The target was a bacterial HNH endonuclease.

Target sequence: MKLTKEQRNTLHQKYNGKCAYCGCDLPKKWHADHIEPIVRNWMDGTCEKPENENFENLNPACPSCNIQKNSYSLEQFRENIKEFVGSLNKYSTQYKFAKKYGLIEETEIEVKFYFEKL

Starting minibinder sequence: MSAKERAKRDFKREARDLMERHDNGEVSSEDVVLGLIPFFLPAGGEGGPLGKHLSERRYFRVTRQLLEIAEAFDPDDDSDASELLYDFYDEQLQ

The predicted pose of the binder on its target:
């Protein structure tokens, strides 16, 4: 959906100028993320869940959180972040060596988004 | 055909289709990034259909390039992001 300038300013301030997910200061070129995905069909420009195209279903996000969340649900996004450590252990020699020599230690903390900590 | 070869074919086909639509003004540079990123960022922690077949260096280069396009995207002026998108396309596909 296209936002008015007023709506975009309101969204920018939803979490006091912070990314809803990581809590960083929003860059000038921040993104409106669909909390519940609309699931776009890129080939014809339609979407599978058009009922989710509304202002109340938007969060302000930095580019990296927006593209990492993509069309995933919030809980899928949380699970994906949790699984990144698994991917590093499986596929990254640099990560495995950093851990082997004590430069990195893994934690068991739960993934919490900035808006969930408020 | 191997899983890697199928993933490369599917990615190149999707990328060419998205770039054609971008050329026609039908999608933004952000739309192209959002359409391509699933090849590298899966549900379940593996590097996506294509990403899981890439070397670590190649994976980080591709994902960094896509992030840079997204960071440059301005919904009111797509020219900066579009320039980076075409650089990405030329390097990765042509």
């Amino acid at each position: 959906m296209k936002l008015t300038k007023e709506q975009r300013n309101t969204l920018h301030q939803k979490y006091n100028g912070k990314c809803a997910y990581c809590g960083c200061d929003l860059p000038k070129k921040w993104h409106a993320d669909h909390i519940e995905p609309i699931v776009r069909n890129w080939m014809d420009g339609t979407c599978e869940k058009p009922e989710n195209e509304n202002f109340e279903n938007l969060n302000p996000a930095c580019p990296s959180c927006n593209i990492q969340k993509n069309s995933y649900s919030l809980e899928q996004f949380r699970e994906n972040i949790k699984e990144f450590v698994g991917s590093l252990n499986k596929y990254s020699t640099q990560y495995k060596f950093a851990k082997k020599y004590g430069l990195i230690e893994e934690t068991e903390i739960e993934v919490k988004f900035y808006f969930e900590k408020l | 055909m191997s899983a890697k070869e199928r993933a490369k074919r599917d990615f190149k086909r999707e990328a060419r289709d998205l770039m054609e639509r971008h050329d026609n003004g039908e999608v933004s540079s952000e739309d192209v990034v959002l359409g391509l990123i699933p090849f590298f960022l899966p549900a379940g922690g593996e590097g996506g259909p294509l990403g899981k077949h890439l070397s670590e260096r190649r994976y980080f280069r591709v994902t960094r390039q896509l992030l840079e396009i997204a960071e440059a995207f301005d919904p009111d002026d797509d020219s900066d992001a579009s320039e980076l998108l075409y650089d990405f396309y030329d390097e990765q596909l042509q």

All structures and binding outcomes described here were computed rather than measured.

The first trial combined the binder mutations p.Pro42Ile and p.Gly45Asn, and the variant was predicted to bind worse than the starting design. Both positions lay in a loop, where Pro42 had grazed target Tyr72 and Asn80 and the backbone of Gly45 had hydrogen-bonded to target Ser87. The variant could not be placed reliably on the target. Proline restricts a backbone and glycine permits unusual turns, so either replacement may have altered the loop's shape. The starting design remained the running best.

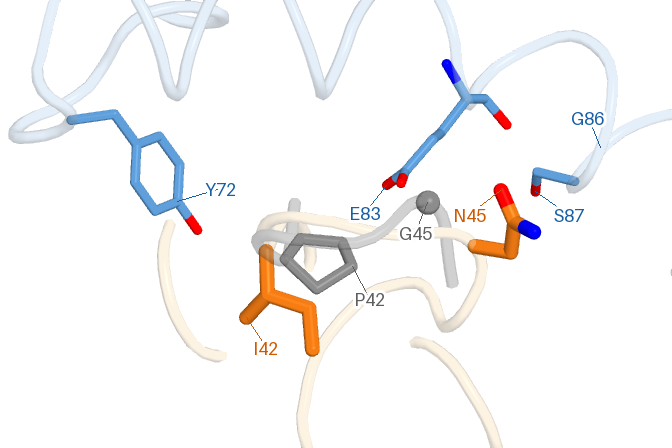
Mutations p.Pro42Ile and p.Gly45Asn, with old side chains in gray, new ones in orange, and target Tyr72, Glu83, Gly86 and Ser87 in blue. Here and below, any dashes link polar atoms that lie close in one sampled model; a bond that most other predictions lack is treated as absent in the text.

In trial 2, p.Glu71Lys, in the binder's third helix, was computed to be unfavorable. Glu71 had rested against target Pro63, whereas the lysine variant had no dependable binding arrangement. A contact with uncharged proline did not by itself explain the cost of reversing the charge.

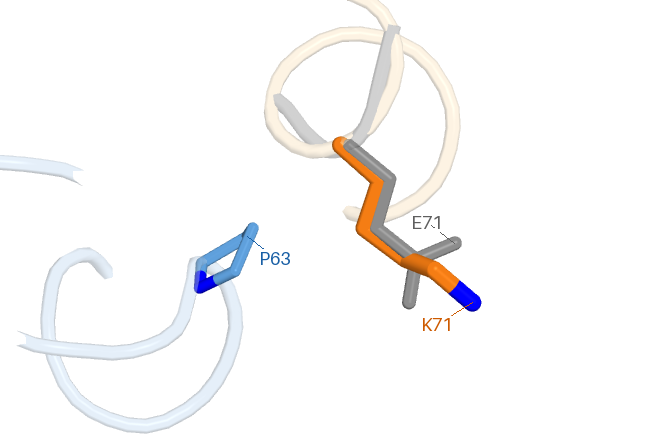
Mutation p.Glu71Lys beside target Pro63, with the variant superimposed on the earlier design's pose.

Trial 3 introduced p.Pro42Ala, which underperformed in silico. The binder's proline had made only glancing contact with target Tyr72 and Asn80, yet without it the position of the whole binder became uncertain. This suggested that the ring mattered chiefly for holding the loop in shape.

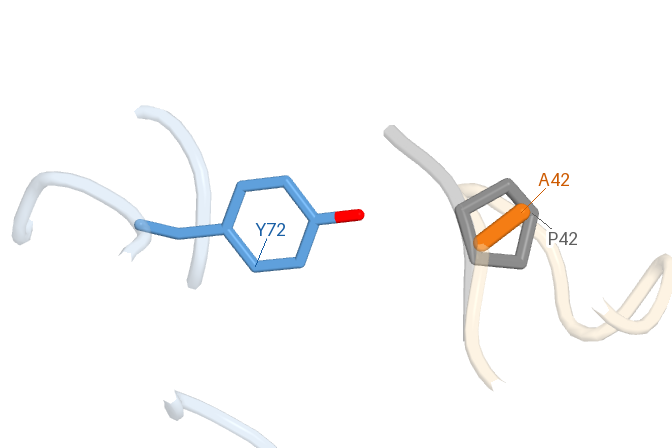
Mutation p.Pro42Ala near target Tyr72.

With p.Gly47Leu, in the same loop, the design in trial 4 was predicted to bind better. Gly47 had made no lasting contact, but leucine lay against target Tyr91, whose aromatic ring offered a natural partner for a nonpolar side chain. Binder Glu46 also gained a hydrogen bond to that tyrosine, binder Lys52 packed against it, and binder Glu56 hydrogen-bonded to the backbone of target Thr93. The leucine may therefore have helped to seat the surrounding region. This variant became the running best.

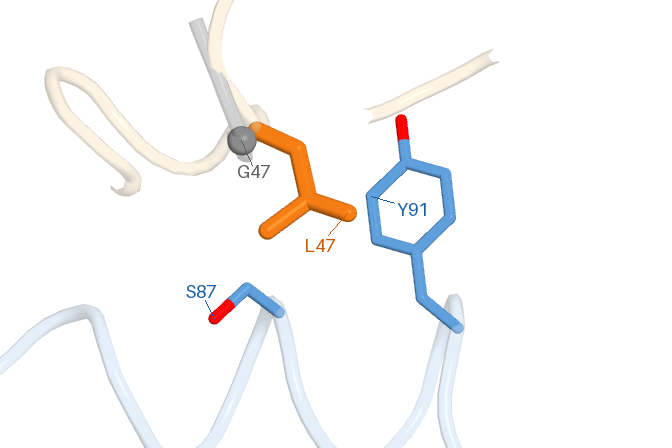
Mutation p.Gly47Leu with target Ser87 and Tyr91.

Trial 5 placed p.Asp17Arg in the first helix and left predicted binding essentially unchanged. Aspartate and arginine both lay against target Met43, and that uncharged partner apparently had little preference between them. The mutation was not carried forward.

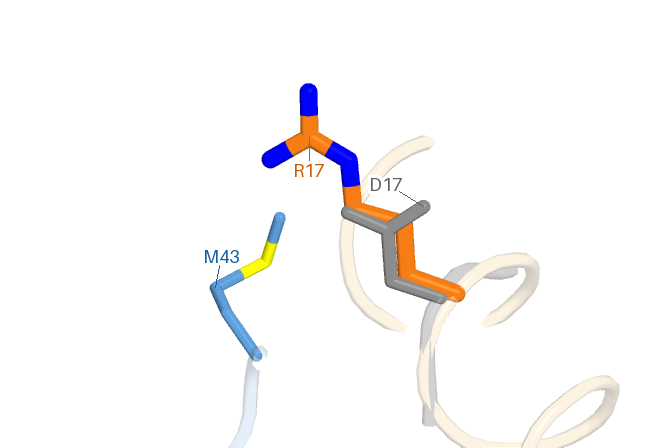
Mutation p.Asp17Arg next to target Met43.

Trial 6 paired p.Pro42Ser with p.Asp74Asn, and the modelled interaction became much weaker. In the running best, binder Pro42 packed against target Phe84, while binder Asp74, in another loop, met target Lys29. The double mutant gave no trustworthy complex. Loss of the proline ring, loss of a negative charge near lysine, or both could have been responsible, and this trial could not separate them.

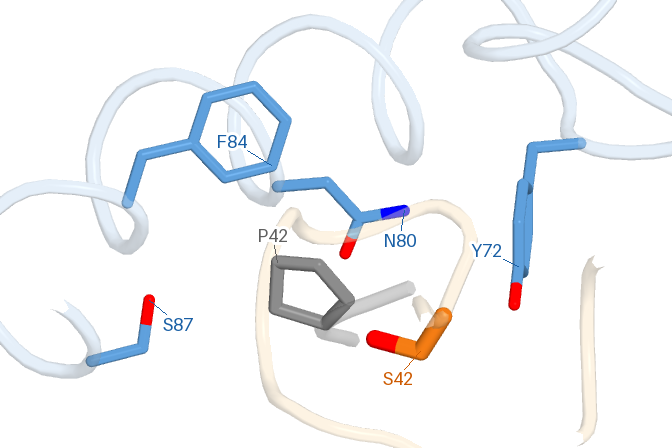
Mutation p.Pro42Ser, overlaid on the earlier design's pose, with target Tyr72, Asn80, Phe84 and Ser87.

The third-helix mutation p.Glu56Lys, in trial 7, made the design far less likely to bind, by the model. Glu56 had hydrogen-bonded to target Ser92 and to the backbone of target Thr93 and Gln94, and had also packed against the serine and glutamine. No reliable placement emerged with lysine. A carboxylate accepts hydrogen bonds from hydroxyl and backbone NH groups, whereas lysine's charged amino group can only donate, so the new side chain probably could not sustain this network.

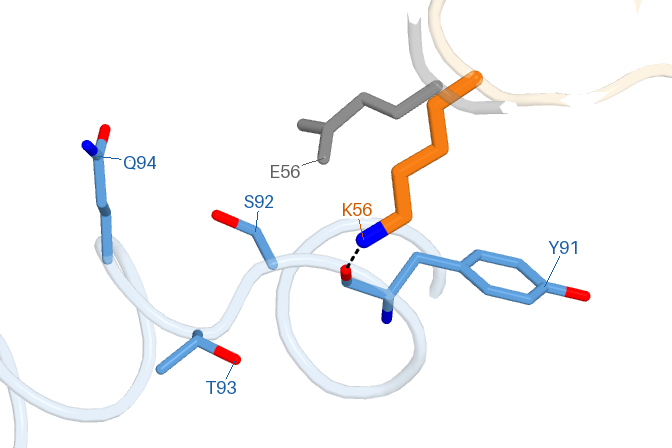
Mutation p.Glu56Lys alongside target Tyr91, Ser92, Thr93 and Gln94.

Trial 8 tested p.Asp74Asn alone, and it was computed to be strongly unfavorable. Asp74 had lain against target Lys29, but the asparagine variant had no well-defined docking position. Because asparagine is close to aspartate in size and shape, the lost charge was the likeliest cause, although the original contact was not modelled as a salt bridge. This mutation was sufficient to produce a loss like that of trial 6, leaving the effect of p.Pro42Ser unresolved.

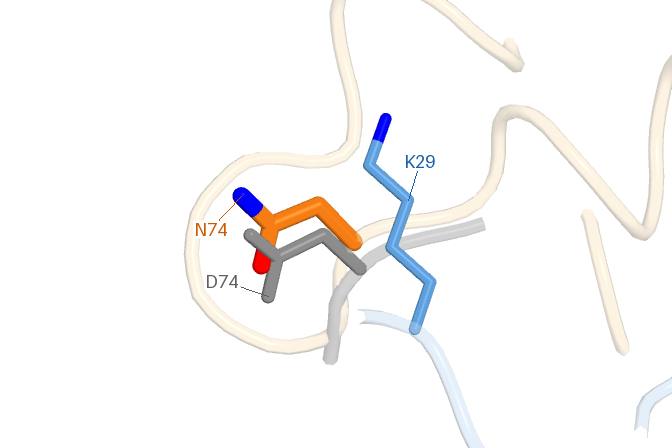
Mutation p.Asp74Asn beside target Lys29.

In trial 9, the p.Glu71Val variant was predicted to bind much worse. Where Glu71 had met target Pro63, valine yielded no arrangement certain enough to interpret. Both lysine and valine removed a negative charge, which may have mattered at longer range, and valine's branching near the backbone is also poorly suited to a helix. The contacts alone did not settle the cause.

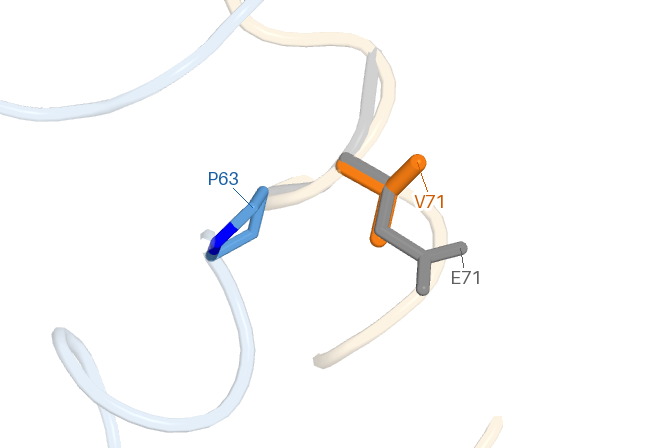
Mutation p.Glu71Val near target Pro63, with the variant superimposed on the earlier design's pose.

Trial 10 made the first-helix mutation p.Arg21Gln, which was computed to be roughly neutral. Glutamine preserved arginine's hydrogen bond to the backbone of target Trp42, suggesting that an uncharged donor was adequate. Binder Leu34 lost its contact with the same tryptophan at no evident net cost. The running best kept Arg21.

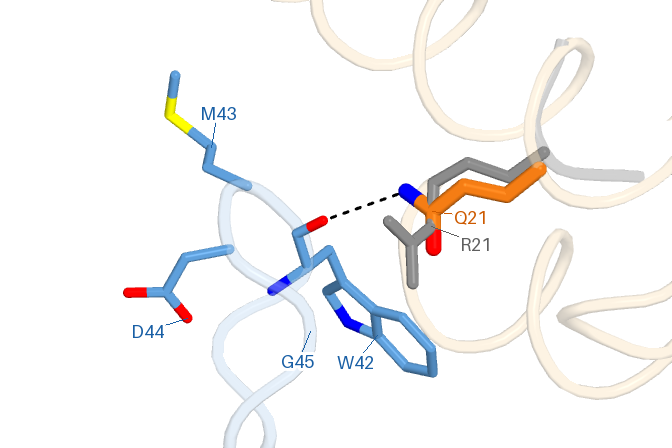
Mutation p.Arg21Gln with target Trp42, Met43, Asp44 and Gly45.

The loop mutation p.Leu47Ile underperformed in silico in trial 11. Both isomers lay against target Tyr91, so the contacts did not explain the difference. Isoleucine branches closer to the backbone and may have fitted the ring or the loop less comfortably. Leucine was retained.

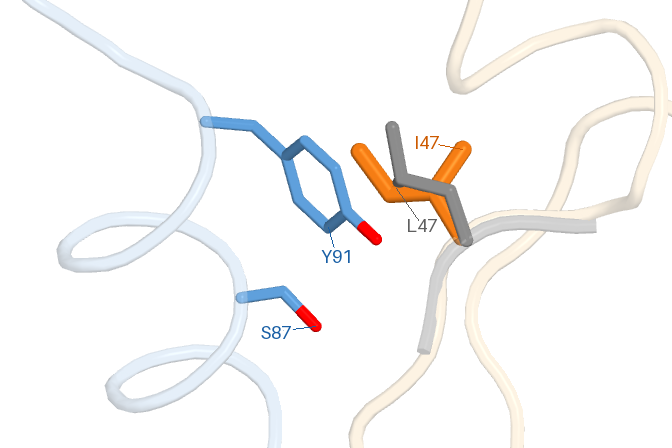
Mutation p.Leu47Ile near target Ser87 and Tyr91.

Trial 12 introduced p.Glu30Leu into the second helix, and the modelled interaction became much stronger. Glu30 had hydrogen-bonded to target His31 and Asn66 while packing against the histidine, and leucine kept only the packing. Burying a carboxylate means stripping away its water, a cost that those hydrogen bonds may not have repaid. Leucine could cover the histidine without that penalty. The new running best carried both Leu30 and Leu47.

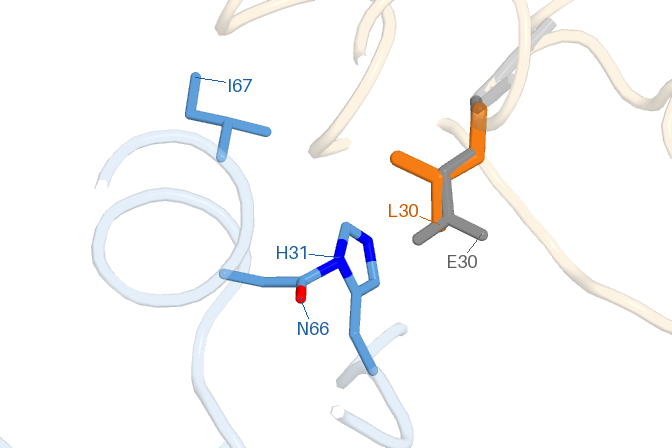
Mutation p.Glu30Leu with target His31, Asn66 and Ile67.

Together, p.Arg21Gly and p.Ala70His were computed to be highly unfavorable in trial 13. Binder Arg21 by then only skimmed target Trp42, Asp44 and Gly45, and glycine made no persistent contact. In the third helix, Ala70 had formed a backbone hydrogen bond to target His31. Histidine instead pressed against target His31, Pro63 and Ile67 and hydrogen-bonded to target Asn66. Meanwhile, binder Leu41 and Leu67 lost contact with target Gln68 and Pro63, respectively, and binder Glu56 exchanged a hydrogen bond to target Ser92 for one to Thr93. Crowding by histidine and loosening of the first helix by glycine were both plausible causes.

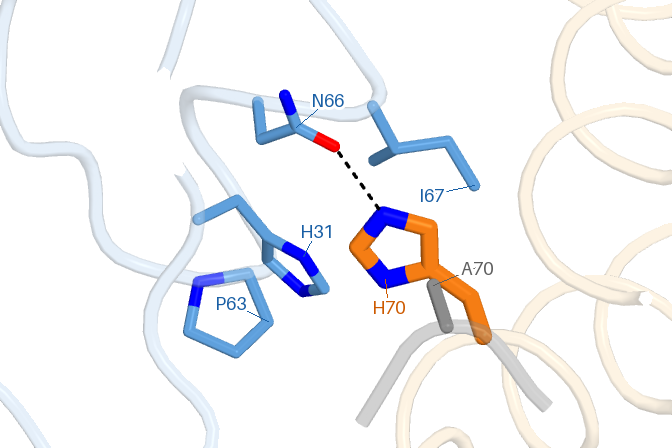
Mutation p.Ala70His among target His31, Pro63, Asn66 and Ile67.

In trial 14, the second-helix mutation p.Ile37Ala outperformed the running best in silico. Isoleucine had packed against target Ile67, whereas alanine only brushed that residue and target Asn70. New contacts formed nearby, however, as binder Pro38, Leu41 and Ala43 met target Asn70, Ile67 and Tyr72, respectively. Removing bulk seemed to let the helix and adjoining loop settle closer, outweighing a lost hydrogen bond between binder Glu56 and target Ser92. Ala37 was carried forward.

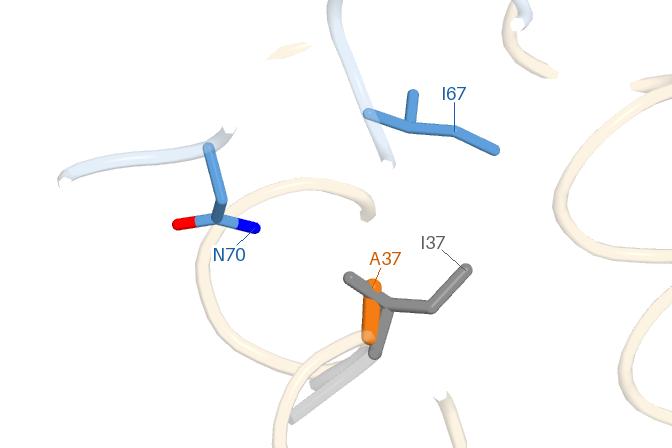
Mutation p.Ile37Ala beside target Ile67 and Asn70.

With p.Asp80Glu in the fourth helix, the design in trial 15 was about as likely to bind as before, by the model. Either acid formed a salt bridge with target Lys29, whose flexible side chain could presumably accommodate the extra methylene group. The running best kept Asp80.

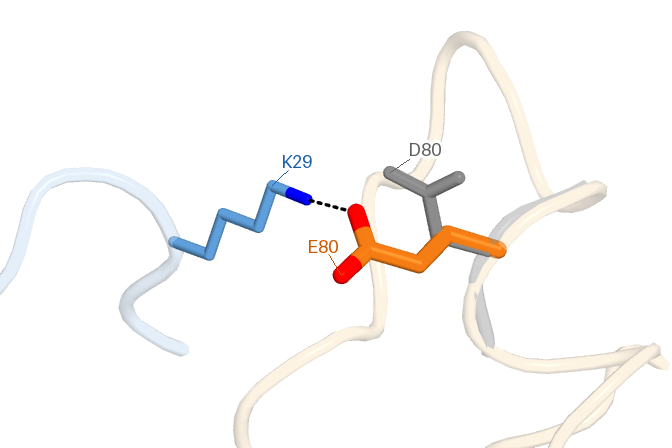
Mutation p.Asp80Glu next to target Lys29.

Trial 16 tested p.Ala70Phe, and the variant was predicted to bind far worse. Phenylalanine kept alanine's backbone hydrogen bond to target His31 and added packing against target His31, Pro63, Asn66 and Ile67. Binder Val33 also reached target Ile67, and binder Glu56 regained its bond to target Ser92. However, binder Leu30, Leu34 and Pro38 lost their respective contacts with target His31, Ile67 and Asn70. The ring appeared to make room for itself at the expense of the second helix. Together with trial 13, this suggested little tolerance for bulk at binder position 70, and alanine stayed.

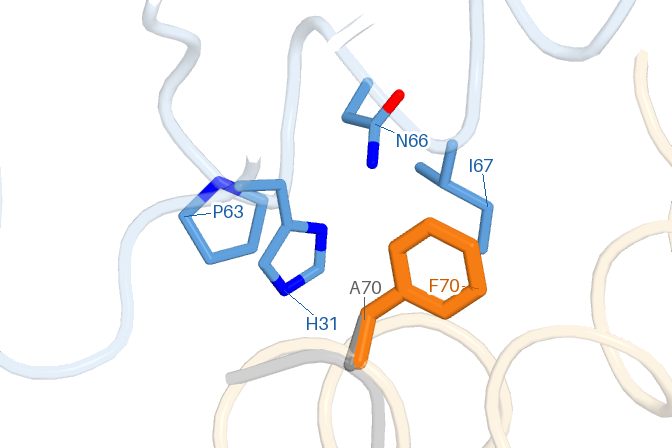
Mutation p.Ala70Phe among target His31, Pro63, Asn66 and Ile67.

Trial 17 combined p.Glu14Leu and p.Asp17His in the first helix, and the pair was computed to be favorable. Glu14 had scarcely reached target Trp42 and Met43, and Asp17 had only grazed the methionine. Leu14 packed against both target residues, while His17 hydrogen-bonded to their backbones and lay against the methionine. Binder Leu34 gained contact with target Trp42, although binder Val27 lost its contact there and binder Arg21 lost its hydrogen bond. The pair plausibly matched both the nonpolar side chains and the polar backbone of this target loop, but neither mutation was tested alone. Both were kept.

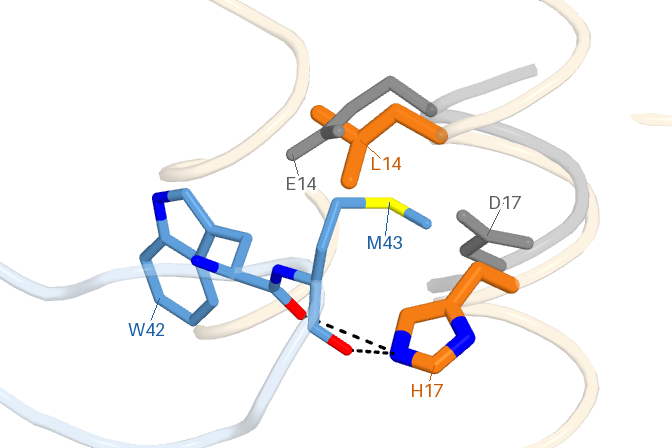
Mutations p.Glu14Leu and p.Asp17His with target Trp42 and Met43.

That variant was the best overall. It carried p.Glu14Leu, p.Asp17His, p.Glu30Leu, p.Ile37Ala and p.Gly47Leu, had a confidently modelled interface, and was predicted to bind far better than the starting design.

Final sequence: MSAKERAKRDFKRLARHLMERHDNGEVSSLDVVLGLAPFFLPAGGELGPLGKHLSERRYFRVTRQLLEIAEAFDPDDDSDASELLYDFYDEQLQ

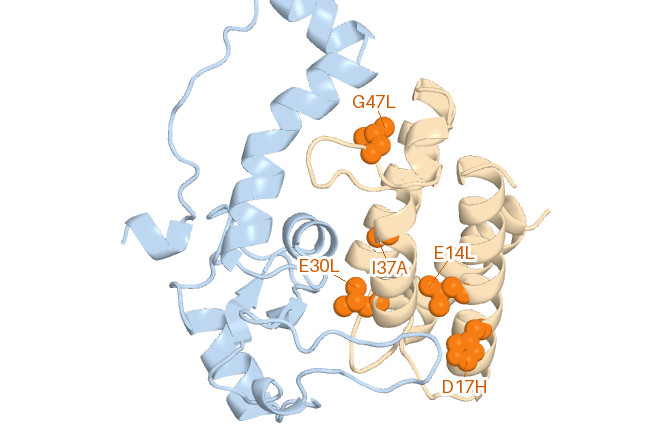
The whole final complex, with the target in pale blue, the binder in pale orange, and side chains that differ from the start as orange spheres.

Against this target, the predictions favored nonpolar side chains opposite its aromatic residues: binder Leu30 on target His31, binder Leu47 on target Tyr91, and binder Leu14, accompanied by the hydrogen-bonding His17, on target Trp42 and Met43. Shape also counted, since isoleucine was a poorer choice than leucine at binder position 47. Binder Leu18, Leu34, Leu41 and Leu67 supplied further packing, and binder Asp31 and Glu46 formed salt bridges with target Arg40 and Lys90, although none of these positions was varied.

The predictions also favored keeping several of the binder's acids: Glu56 for hydrogen bonding around target Thr93, Glu71 beside target Pro63, and Asp74 beside target Lys29, with either acid serving at binder position 80. Small side chains were preferred at binder positions 37 and 70, near target Ile67, and proline at binder position 42. The changes to avoid, by the model, were removing the negative charge at binder positions 56, 71 or 74, replacing that loop proline, and adding bulk at position 70, where a large side chain gained contacts of its own while other parts of the binder lost theirs.